A glutamine on one strand of the curli assembly protein CsgC, from Hymenobacter, stands out in this site, with much of the starting nanobody's CDR2 gathered around it. All structures and binding effects described here are computed predictions, and none has been measured.

Target sequence: MLQLILMFLAWQSPDAPAPCQARLELQQQGGMLTVTGHCRNLLPTAGRYRYELQTLREGSGGRSQNTQRGEFEVAPQQDVSLSQTRVNVTPQDRYQIRLRVLDLAGHTVAQDSASQPAAH

Starting nanobody: EVQLVESGGGVVQPGGSLRLSCAASGFTYRVVGSYWYRQAAGIERELIASIDRSGTTYYVKSVKGRFTISRDNSENTMYLQMNSLRAEDTGLYYCAKQFLVPDPDNPYNYDPRLYWGQGTLVTVSS

Predicted starting complex, target first:
């Protein structure tokens, strides 16, 4: 049911311990892809951040991009769902999804990405 | 629209107990975080307890071991059991819940939105 795969993830080492962990959860059912962003607070203090969720879809009809943004708070040691979107996809479509969590100064403090190559 | 209603506040002697409730009404969406805050006179509202979707709890030091956050099986109502109350626990207690709600301009997008109750007063005095 939950098929969260970190496929084609561009792995990067943070310079310092990240204050939270960003995670994408993807579930595809029929022609609908459901994308849920998550943040787990790794600090003993509450955190306040911004997020950006970018969805790029490519198919025979061209490219489209959606960007979803917001602010959120996360209590110490807790995991919160910070966004959800649904995207119609066909078997010929490729998609790339990027989740960024930013501090209030605009620095990316955590990220996750996922993609699906064309044609199953 | 989602509305949160607190109940259970009142006057209690030091050492006593109270149980606060927070019920959601109206349209309800997926709950992604549940919180209790309190506000004493002249002080900023502070987070004192939270429970996430998995059931993991957090408490601030001043209430840990005395207060317990919980929720019923339906997740519609959450509670704060307050034991061994002290004078410094006096204040207005708010519940808050964060829901994923659909964006009215793009119904395929769901955004986190924090909703607040109006508060219930707790007074701890002899």
């Amino acid at each position: 049911m939950l098929q969260l795969i970190l496929m084609f993830l561009a792995w990067q080492s943070p310079d310092a311990p990240a204050p939270c962990q960003a995670r994408l959860e993807l579930q595809q059912q029929g022609g609908m892809l459901t994308v849920t962003g998550h943040c787990r607070n790794l600090l003993p203090t509450a955190g306040r951040y911004r997020y950006e969720l970018q969805t790029l879809r490519e198919g025979s009809g061209g490219r489209s991009q959606n960007t979803q943004r917001g602010e959120f708070e996360v209590a110490p040691q807790q995991d919160v769902s910070l966004s959800q979107t649904r995207v119609n996809v066909t078997p010929q479509d490729r998609y790339q999804i990027r989740l960024r969590v930013l501090d209030l100064a605009g620095h990316t403090v955590a990220q996750d990405s996922a993609s699906q190559p064309a044609a199953h | 629209e989602v509305q949160l209603v607190e109940s259970g506040g009142g006057v209690v002697q030091p050492g006593g107990s109270l149980r606060l409730s927070c019920a959601a009404s109206g349209f309800t969406y997926r709950v992604v975080g549940s919180y209790w805050y309190r506000q004493a006179a002249g002080i900023e509202r502070e987070l004192i307890a939270s429970i996430d979707r998995s059931g993991t709890t957090y408490y601030v030091k001043s209430v840990k071991g005395r207060f317990t956050i919980s929720r019923d099986n339906s997740e519609n109502t959450m509670y704060l059991q307050m034991n061994s109350l002290r004078a410094e626990d006096t204040g207005l207690y708010y519940c808050a819940k964060q829901f994923l709600v659909p964006d009215p301009d793009n119904p395929y997008n769901y955004d986190p939105r924090l909703y607040w109750g109006q508060g219930t007063l707790v007074t701890v005095s002899s």

Numbering runs sequentially along each chain, without an antibody scheme. The glutamine is target Gln78, contacted by binder Ser50, Asp52 and Thr56. Further along the site, CDR3 residues 108 to 112 lie beside the target strand from Leu82 to Arg86 and reach target Tyr51 and Gln68. Each trial is made on, and compared with, the parent sequence, meaning the best design so far.

## Trial 1: Y58F

Y58F gives a predicted gain and enters the parent sequence. This CDR2 ring rests against target Pro76 with or without its hydroxyl, so a plain aromatic face seems sufficient for the nonpolar proline. Elsewhere, binder Leu100 picks up target Ser81, while the backbone of binder Tyr108 loses a hydrogen bond to target Thr85. These shifts do not clearly explain the gain.

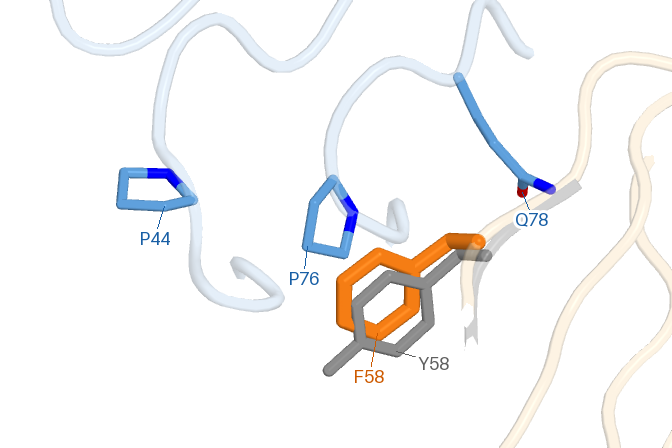
Y58F near target Pro44, Pro76 and Gln78, with the old side chain gray, the new one orange and target residues blue. Dashes in these pictures mark polar contacts in a single prediction; the text counts only contacts that most of the models share.

## Trial 2: D52N+Q98N

D52N+Q98N brings a large predicted loss. In the parent sequence, CDR2 Asp52 lies against target Gln78 and hydrogen bonds to the backbone of target Asp79, while CDR3 Gln98 only grazes target Phe72 and Glu73. The variant cannot be placed reliably. A neutral amide may accept the backbone bond less well than a carboxylate, but either swap could be responsible.

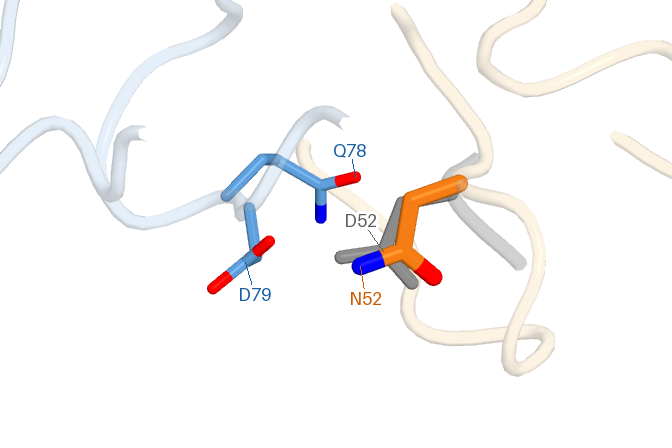
D52N beside target Gln78 and Asp79.

## Trial 3: Y35F

Y35F alone produces a large predicted loss. Tyr35 in CDR1 sits against target Ala75, and with phenylalanine there is no dependable binding arrangement. Only the hydroxyl is removed, which suggests a polar role at the interface or within the nanobody. The alanine contact does not account for it.

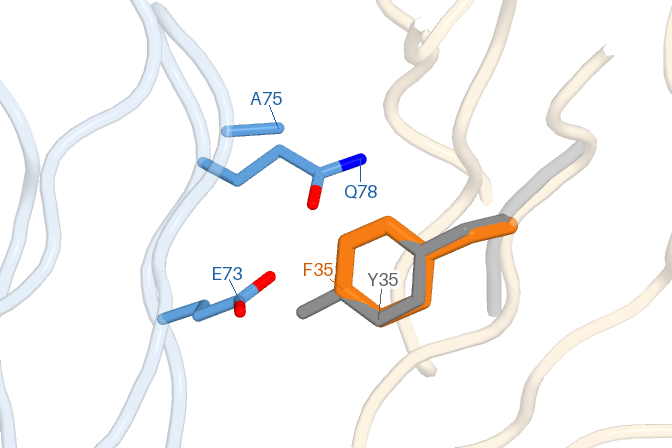
Y35F overlaid on the parent sequence's pose, with target Glu73, Ala75 and Gln78.

## Trial 4: D52R+Y110R

The result for D52R+Y110R is a large predicted loss. Binder Asp52 has been bonding to the target backbone at Asp79, and CDR3 Tyr110 uses its own backbone to bond with target Gln68 and Gln84. The new contacts are uncertain. Arginine at 52 reverses the charge and cannot act as the same acceptor, a plausible cause, although losing the ring at 110 may also matter.

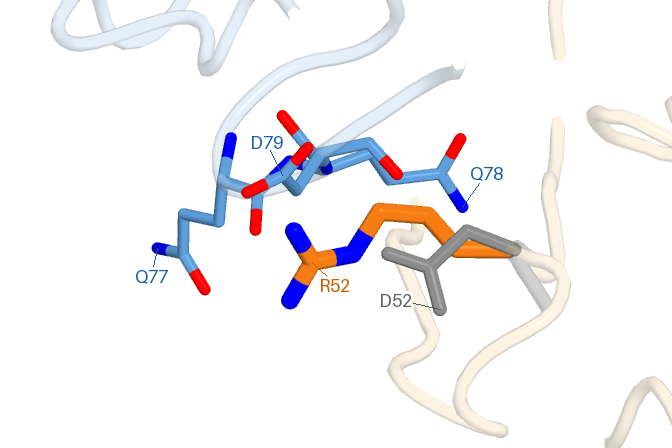
D52R superimposed on the earlier pose, near target Gln77, Gln78 and Asp79.

## Trial 5: S50D+N106L

With S50D+N106L, the predicted loss is large. CDR2 Ser50 hydrogen bonds to target Gln78 through both backbone and side chain, whereas CDR3 Asn106 hardly reaches target Asn66. No trustworthy complex emerges. Putting a charge in place of a closely engaged hydroxyl looks the likelier problem, though the pair leaves this unproven.

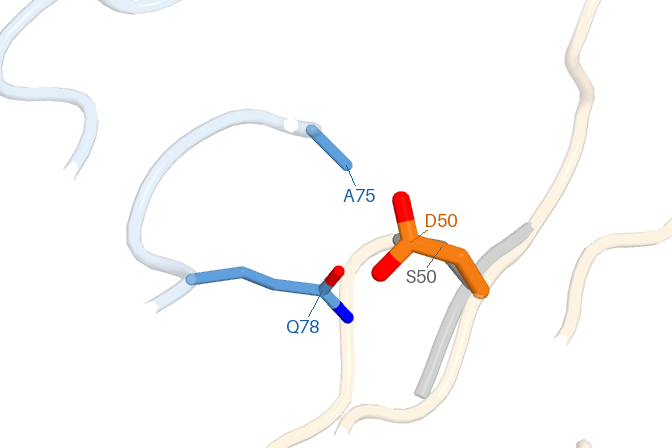
S50D laid onto the earlier pose beside target Ala75 and Gln78.

## Trial 6: D52E

D52E registers a predicted loss. Glutamate keeps the charge of binder Asp52 and adds a methylene, and the variant's position on the target becomes uncertain. Charge alone therefore seems insufficient. The shorter side chain probably has the reach needed to lie against target Gln78 while bonding to the Asp79 backbone.

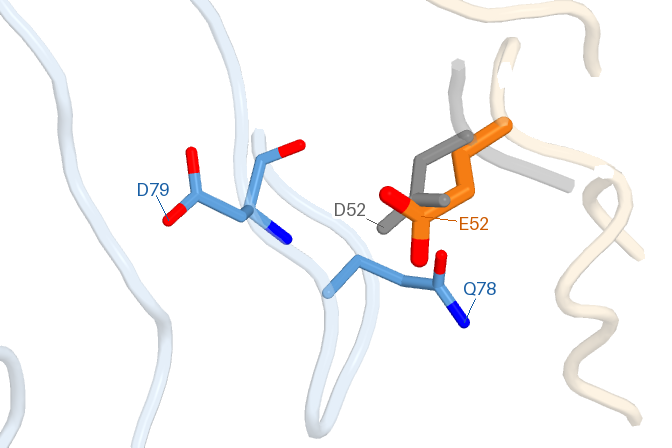
D52E with target Gln78 and Asp79.

## Trial 7: D52Q+Y108H

A large predicted loss follows D52Q+Y108H. Glutamine changes both length and charge where binder Asp52 meets target Gln78 and Asp79. CDR3 Tyr108 pairs backbone to backbone with target Arg86, which histidine could in principle also do. Without a reliable model of the new contacts, suspicion falls on position 52 by inference from its other swaps.

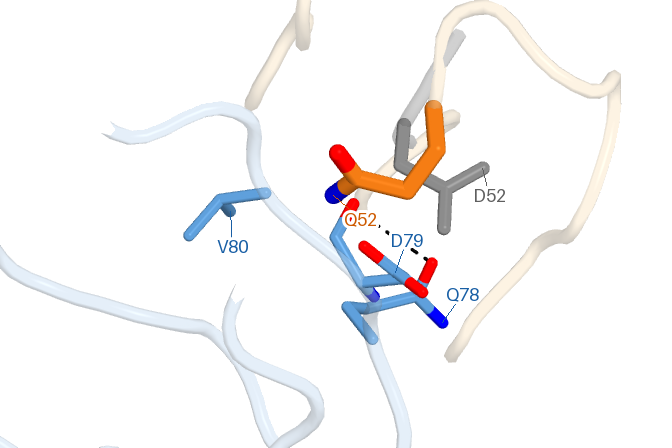
D52Q near target Gln78, Asp79 and Val80.

## Trial 8: N109Q

N109Q leads to a predicted loss. In the parent sequence, CDR3 Asn109 hydrogen bonds to target Asn66 and Thr85 and leans on Gln68. Glutamine offers the same amide on a longer arm, yet yields no settled placement. The extra length probably carries the amide out of register with these polar partners.

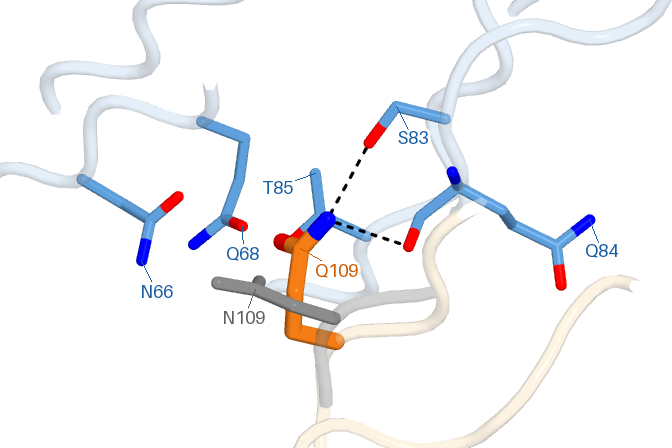
N109Q among target Asn66, Gln68, Ser83, Gln84 and Thr85.

## Trial 9: V32T+Y108N

V32T+Y108N earns a predicted gain, and both swaps are carried forward. In CDR1, Thr32 keeps valine's contact with target Ser81 and adds a hydrogen bond to that residue's backbone. Threonine has nearly valine's shape, so it can supply a hydroxyl without demanding more room.

In CDR3, Asn108 retains the backbone pairing with target Arg86, now also rests against it, and restores the backbone bond to target Thr85. Binder Leu100 gains contact with target Ser83. Both positions offer reasonable explanations, and the credit cannot be divided.

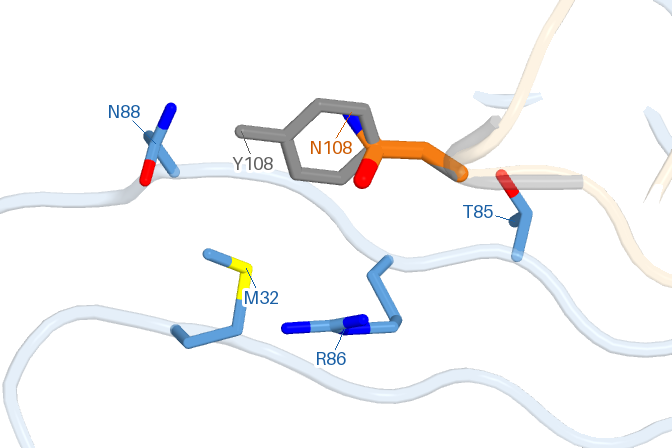
Y108N near target Met32, Thr85, Arg86 and Asn88.

## Trial 10: R30Y

R30Y leaves predicted binding essentially unchanged, and the parent sequence keeps arginine. CDR1 Arg30 forms a salt bridge with target Glu25, whereas tyrosine lies against target Ser81 and hydrogen bonds to it. The new interactions appear to roughly offset the lost charge pair.

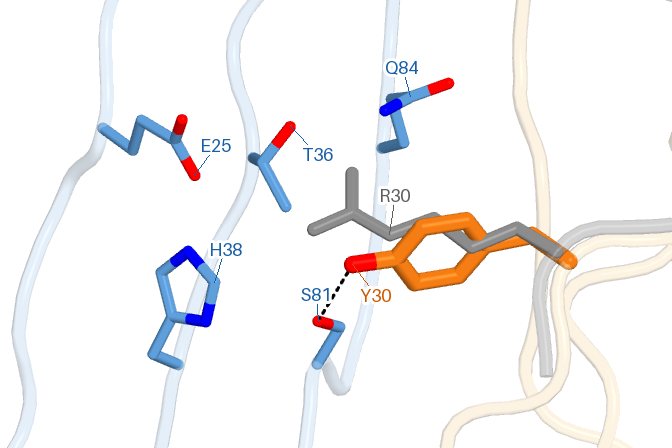
R30Y with target Glu25, Thr36, His38, Ser81 and Gln84.

## Trial 11: T32Q+N108D

T32Q+N108D incurs a large predicted loss. Binder Thr32 fits closely at target Ser81, and binder Asn108 runs along target Thr85 and Arg86, but their replacements cannot be located with confidence. Glutamine may be too long for the first spot. Aspartate might seem a natural partner for Arg86, yet any such attraction fails to rescue this pair.

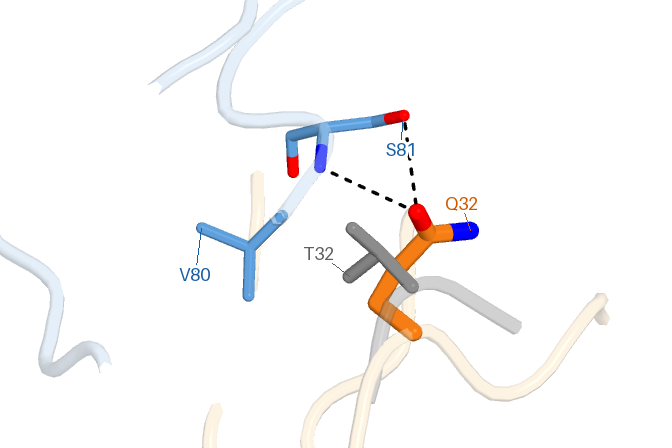
T32Q beside target Val80 and Ser81.

## Trial 12: P112A

P112A delivers a predicted gain and joins the parent sequence. CDR3 Pro112 sits against target Tyr51 and Leu82. Alanine keeps the Leu82 contact and adds a backbone-to-backbone hydrogen bond with it. Proline has no amide hydrogen to donate, so the swap plausibly lets CDR3 extend its pairing along the target strand.

Elsewhere, binder Tyr35 now bonds to the backbone of target Glu73, and binder Gln98 and Leu114 meet target Phe72 and Glu73, respectively. The salt bridge from binder Arg30 to target Glu25 disappears, suggesting again that it is dispensable.

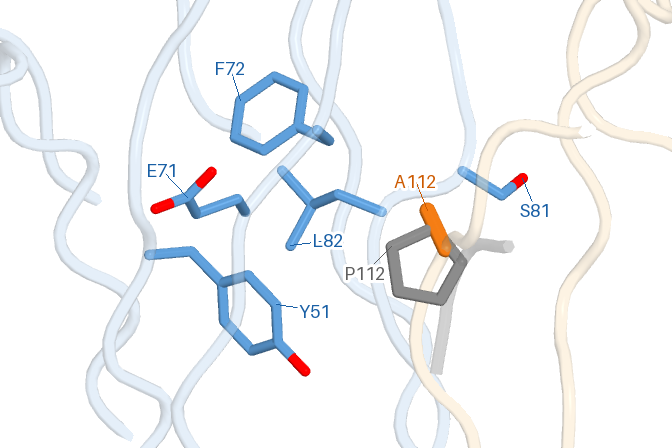
P112A among target Tyr51, Glu71, Phe72, Ser81 and Leu82.

## Trial 13: L100Y+N109H

For L100Y+N109H, the outcome is a large predicted loss. In the parent sequence's CDR3, Leu100 covers target Ser81 and Ser83, while Asn109 touches target Gln68 and bonds to Thr85. Both swaps introduce bulkier rings, and the resulting complex is too uncertain to read. Crowding at either position is a possible cause.

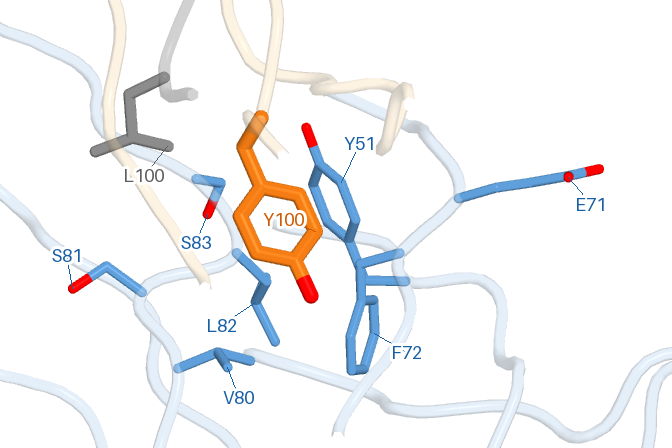
L100Y overlaid on the earlier pose, with target residues including Tyr51, Phe72, Ser81 and Ser83.

## Trial 14: T32I

T32I causes a large predicted loss. Isoleucine keeps the branching of binder Thr32 but is larger and lacks the hydroxyl suited to bonding with the backbone of target Ser81. No reliable placement results. Valine also lacks that hydroxyl and is accommodated in the starting design, so added bulk probably contributes.

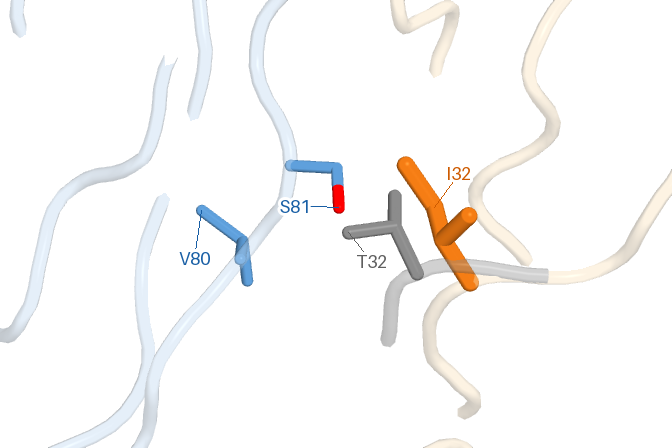
T32I next to target Val80 and Ser81.

## Trial 15: T32Y

T32Y comes out as a large predicted loss. Tyrosine still touches target Ser81, but the hydrogen bond to its backbone is gone. Binder Gln98 loses its hold on target Phe72 and Glu73, and binder Leu114 leaves Glu73. New contacts from binder Leu47 to target Ala75 and binder Asn106 to target Asn66 do not compensate. The big ring seems to shift how the nanobody sits.

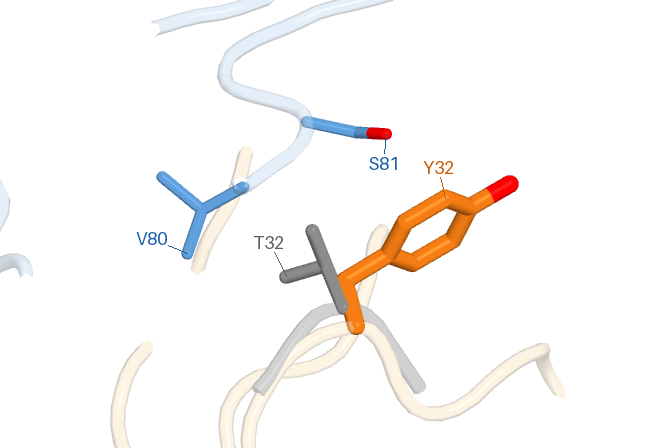
T32Y alongside target Val80 and Ser81.

## Trial 16: T28I+T56S

T28I+T56S yields a predicted gain, and both swaps are kept. CDR1 position 28 has no persistent target contact as either residue. CDR2 position 56 bonds to target Gln78 through its backbone before and after losing its methyl group.

The differences appear elsewhere. Binder Tyr29 gains hydrogen bonds to target Gln84 and Arg86, and binder Asp111 bonds to target Ser83, which binder Leu100 no longer covers. A small loop adjustment is possible, but the swapped residues' own contacts do not explain the gain, and neither swap is tested alone.

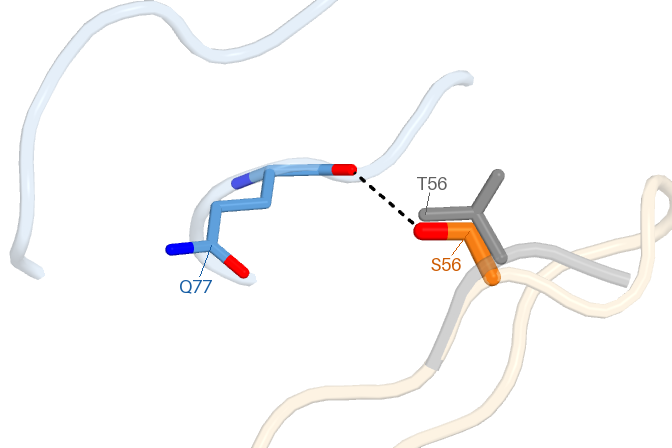
T56S near target Gln77.

## Trial 17: R30Y+L114N

R30Y+L114N shows a large predicted loss. Binder Arg30 now only brushes target Thr36, Ser81 and Gln84, and CDR3 Leu114 is at the fringe of target Glu73. The variant has no dependable placement, which such light contacts do not explain. R30Y is about neutral in trial 10, so leucine may be supporting the shape of CDR3, although the parent sequence has changed since that comparison.

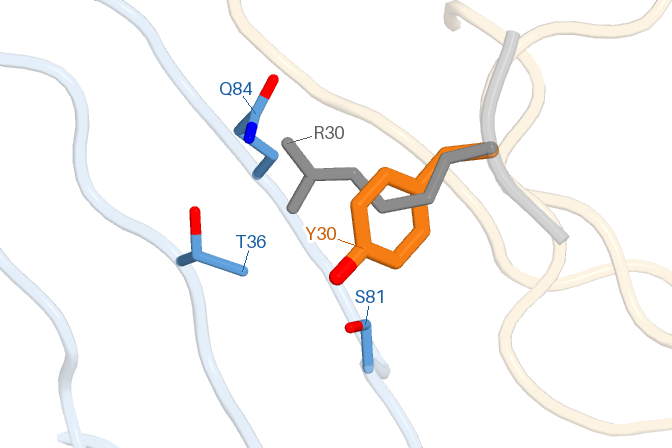
R30Y superimposed on the earlier pose, with target Thr36, Ser81 and Gln84.

## The resulting design

The best design is the one from trial 16, carrying T28I+V32T+T56S+Y58F+Y108N+P112A. It represents a large predicted gain over the start, with moderate confidence in its modelled interface.

Final sequence: EVQLVESGGGVVQPGGSLRLSCAASGFIYRVTGSYWYRQAAGIERELIASIDRSGSTFYVKSVKGRFTISRDNSENTMYLQMNSLRAEDTGLYYCAKQFLVPDPDNPNNYDARLYWGQGTLVTVSS

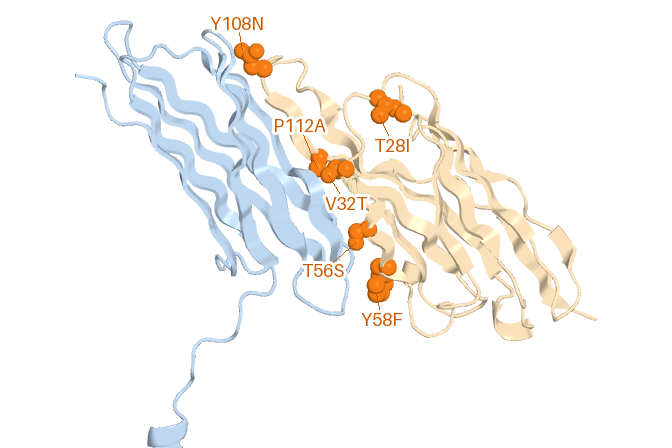
The whole final complex, with the target pale blue, the binder pale orange and side chains that differ from the start as orange spheres.

The predictions favor a binder whose CDR3 pairs with the target's strand backbone. Binder positions 108, 110 and 112 bond to target Arg86, Gln84 and Leu82, respectively. The best design uses asparagine and tyrosine at the first two, and at 112 alanine, with its free backbone NH, is preferred to proline. Between them, short polar side chains suit a polar surface: binder Asn109 meets target Asn66 and Thr85, and binder Asp111, never swapped, meets target Tyr51, Gln68 and Ser83.

Around target Gln78, the favored CDR2 has a small hydroxyl at 50, aspartate at 52 and a backbone bond from 56, with phenylalanine at 58 against target Pro76. At target Ser81, the favored partners are a compact threonine at binder 32 and leucine at 100. Binder Tyr35 is best left with its hydroxyl, joining Gln98 and framework Tyr37 in bonding to target Glu73, while binder Tyr29 reaches target Gln84 and Arg86.

The predictions argue against side chains larger than threonine or valine at binder 32, longer ones at 52 or 109, and phenylalanine at 35. Aspartate at 50, tyrosine at 100 and asparagine at 114 are also suspect, though each appears only in a paired swap. At the closely fitted polar positions, keeping the functional group seems insufficient unless its reach is kept too.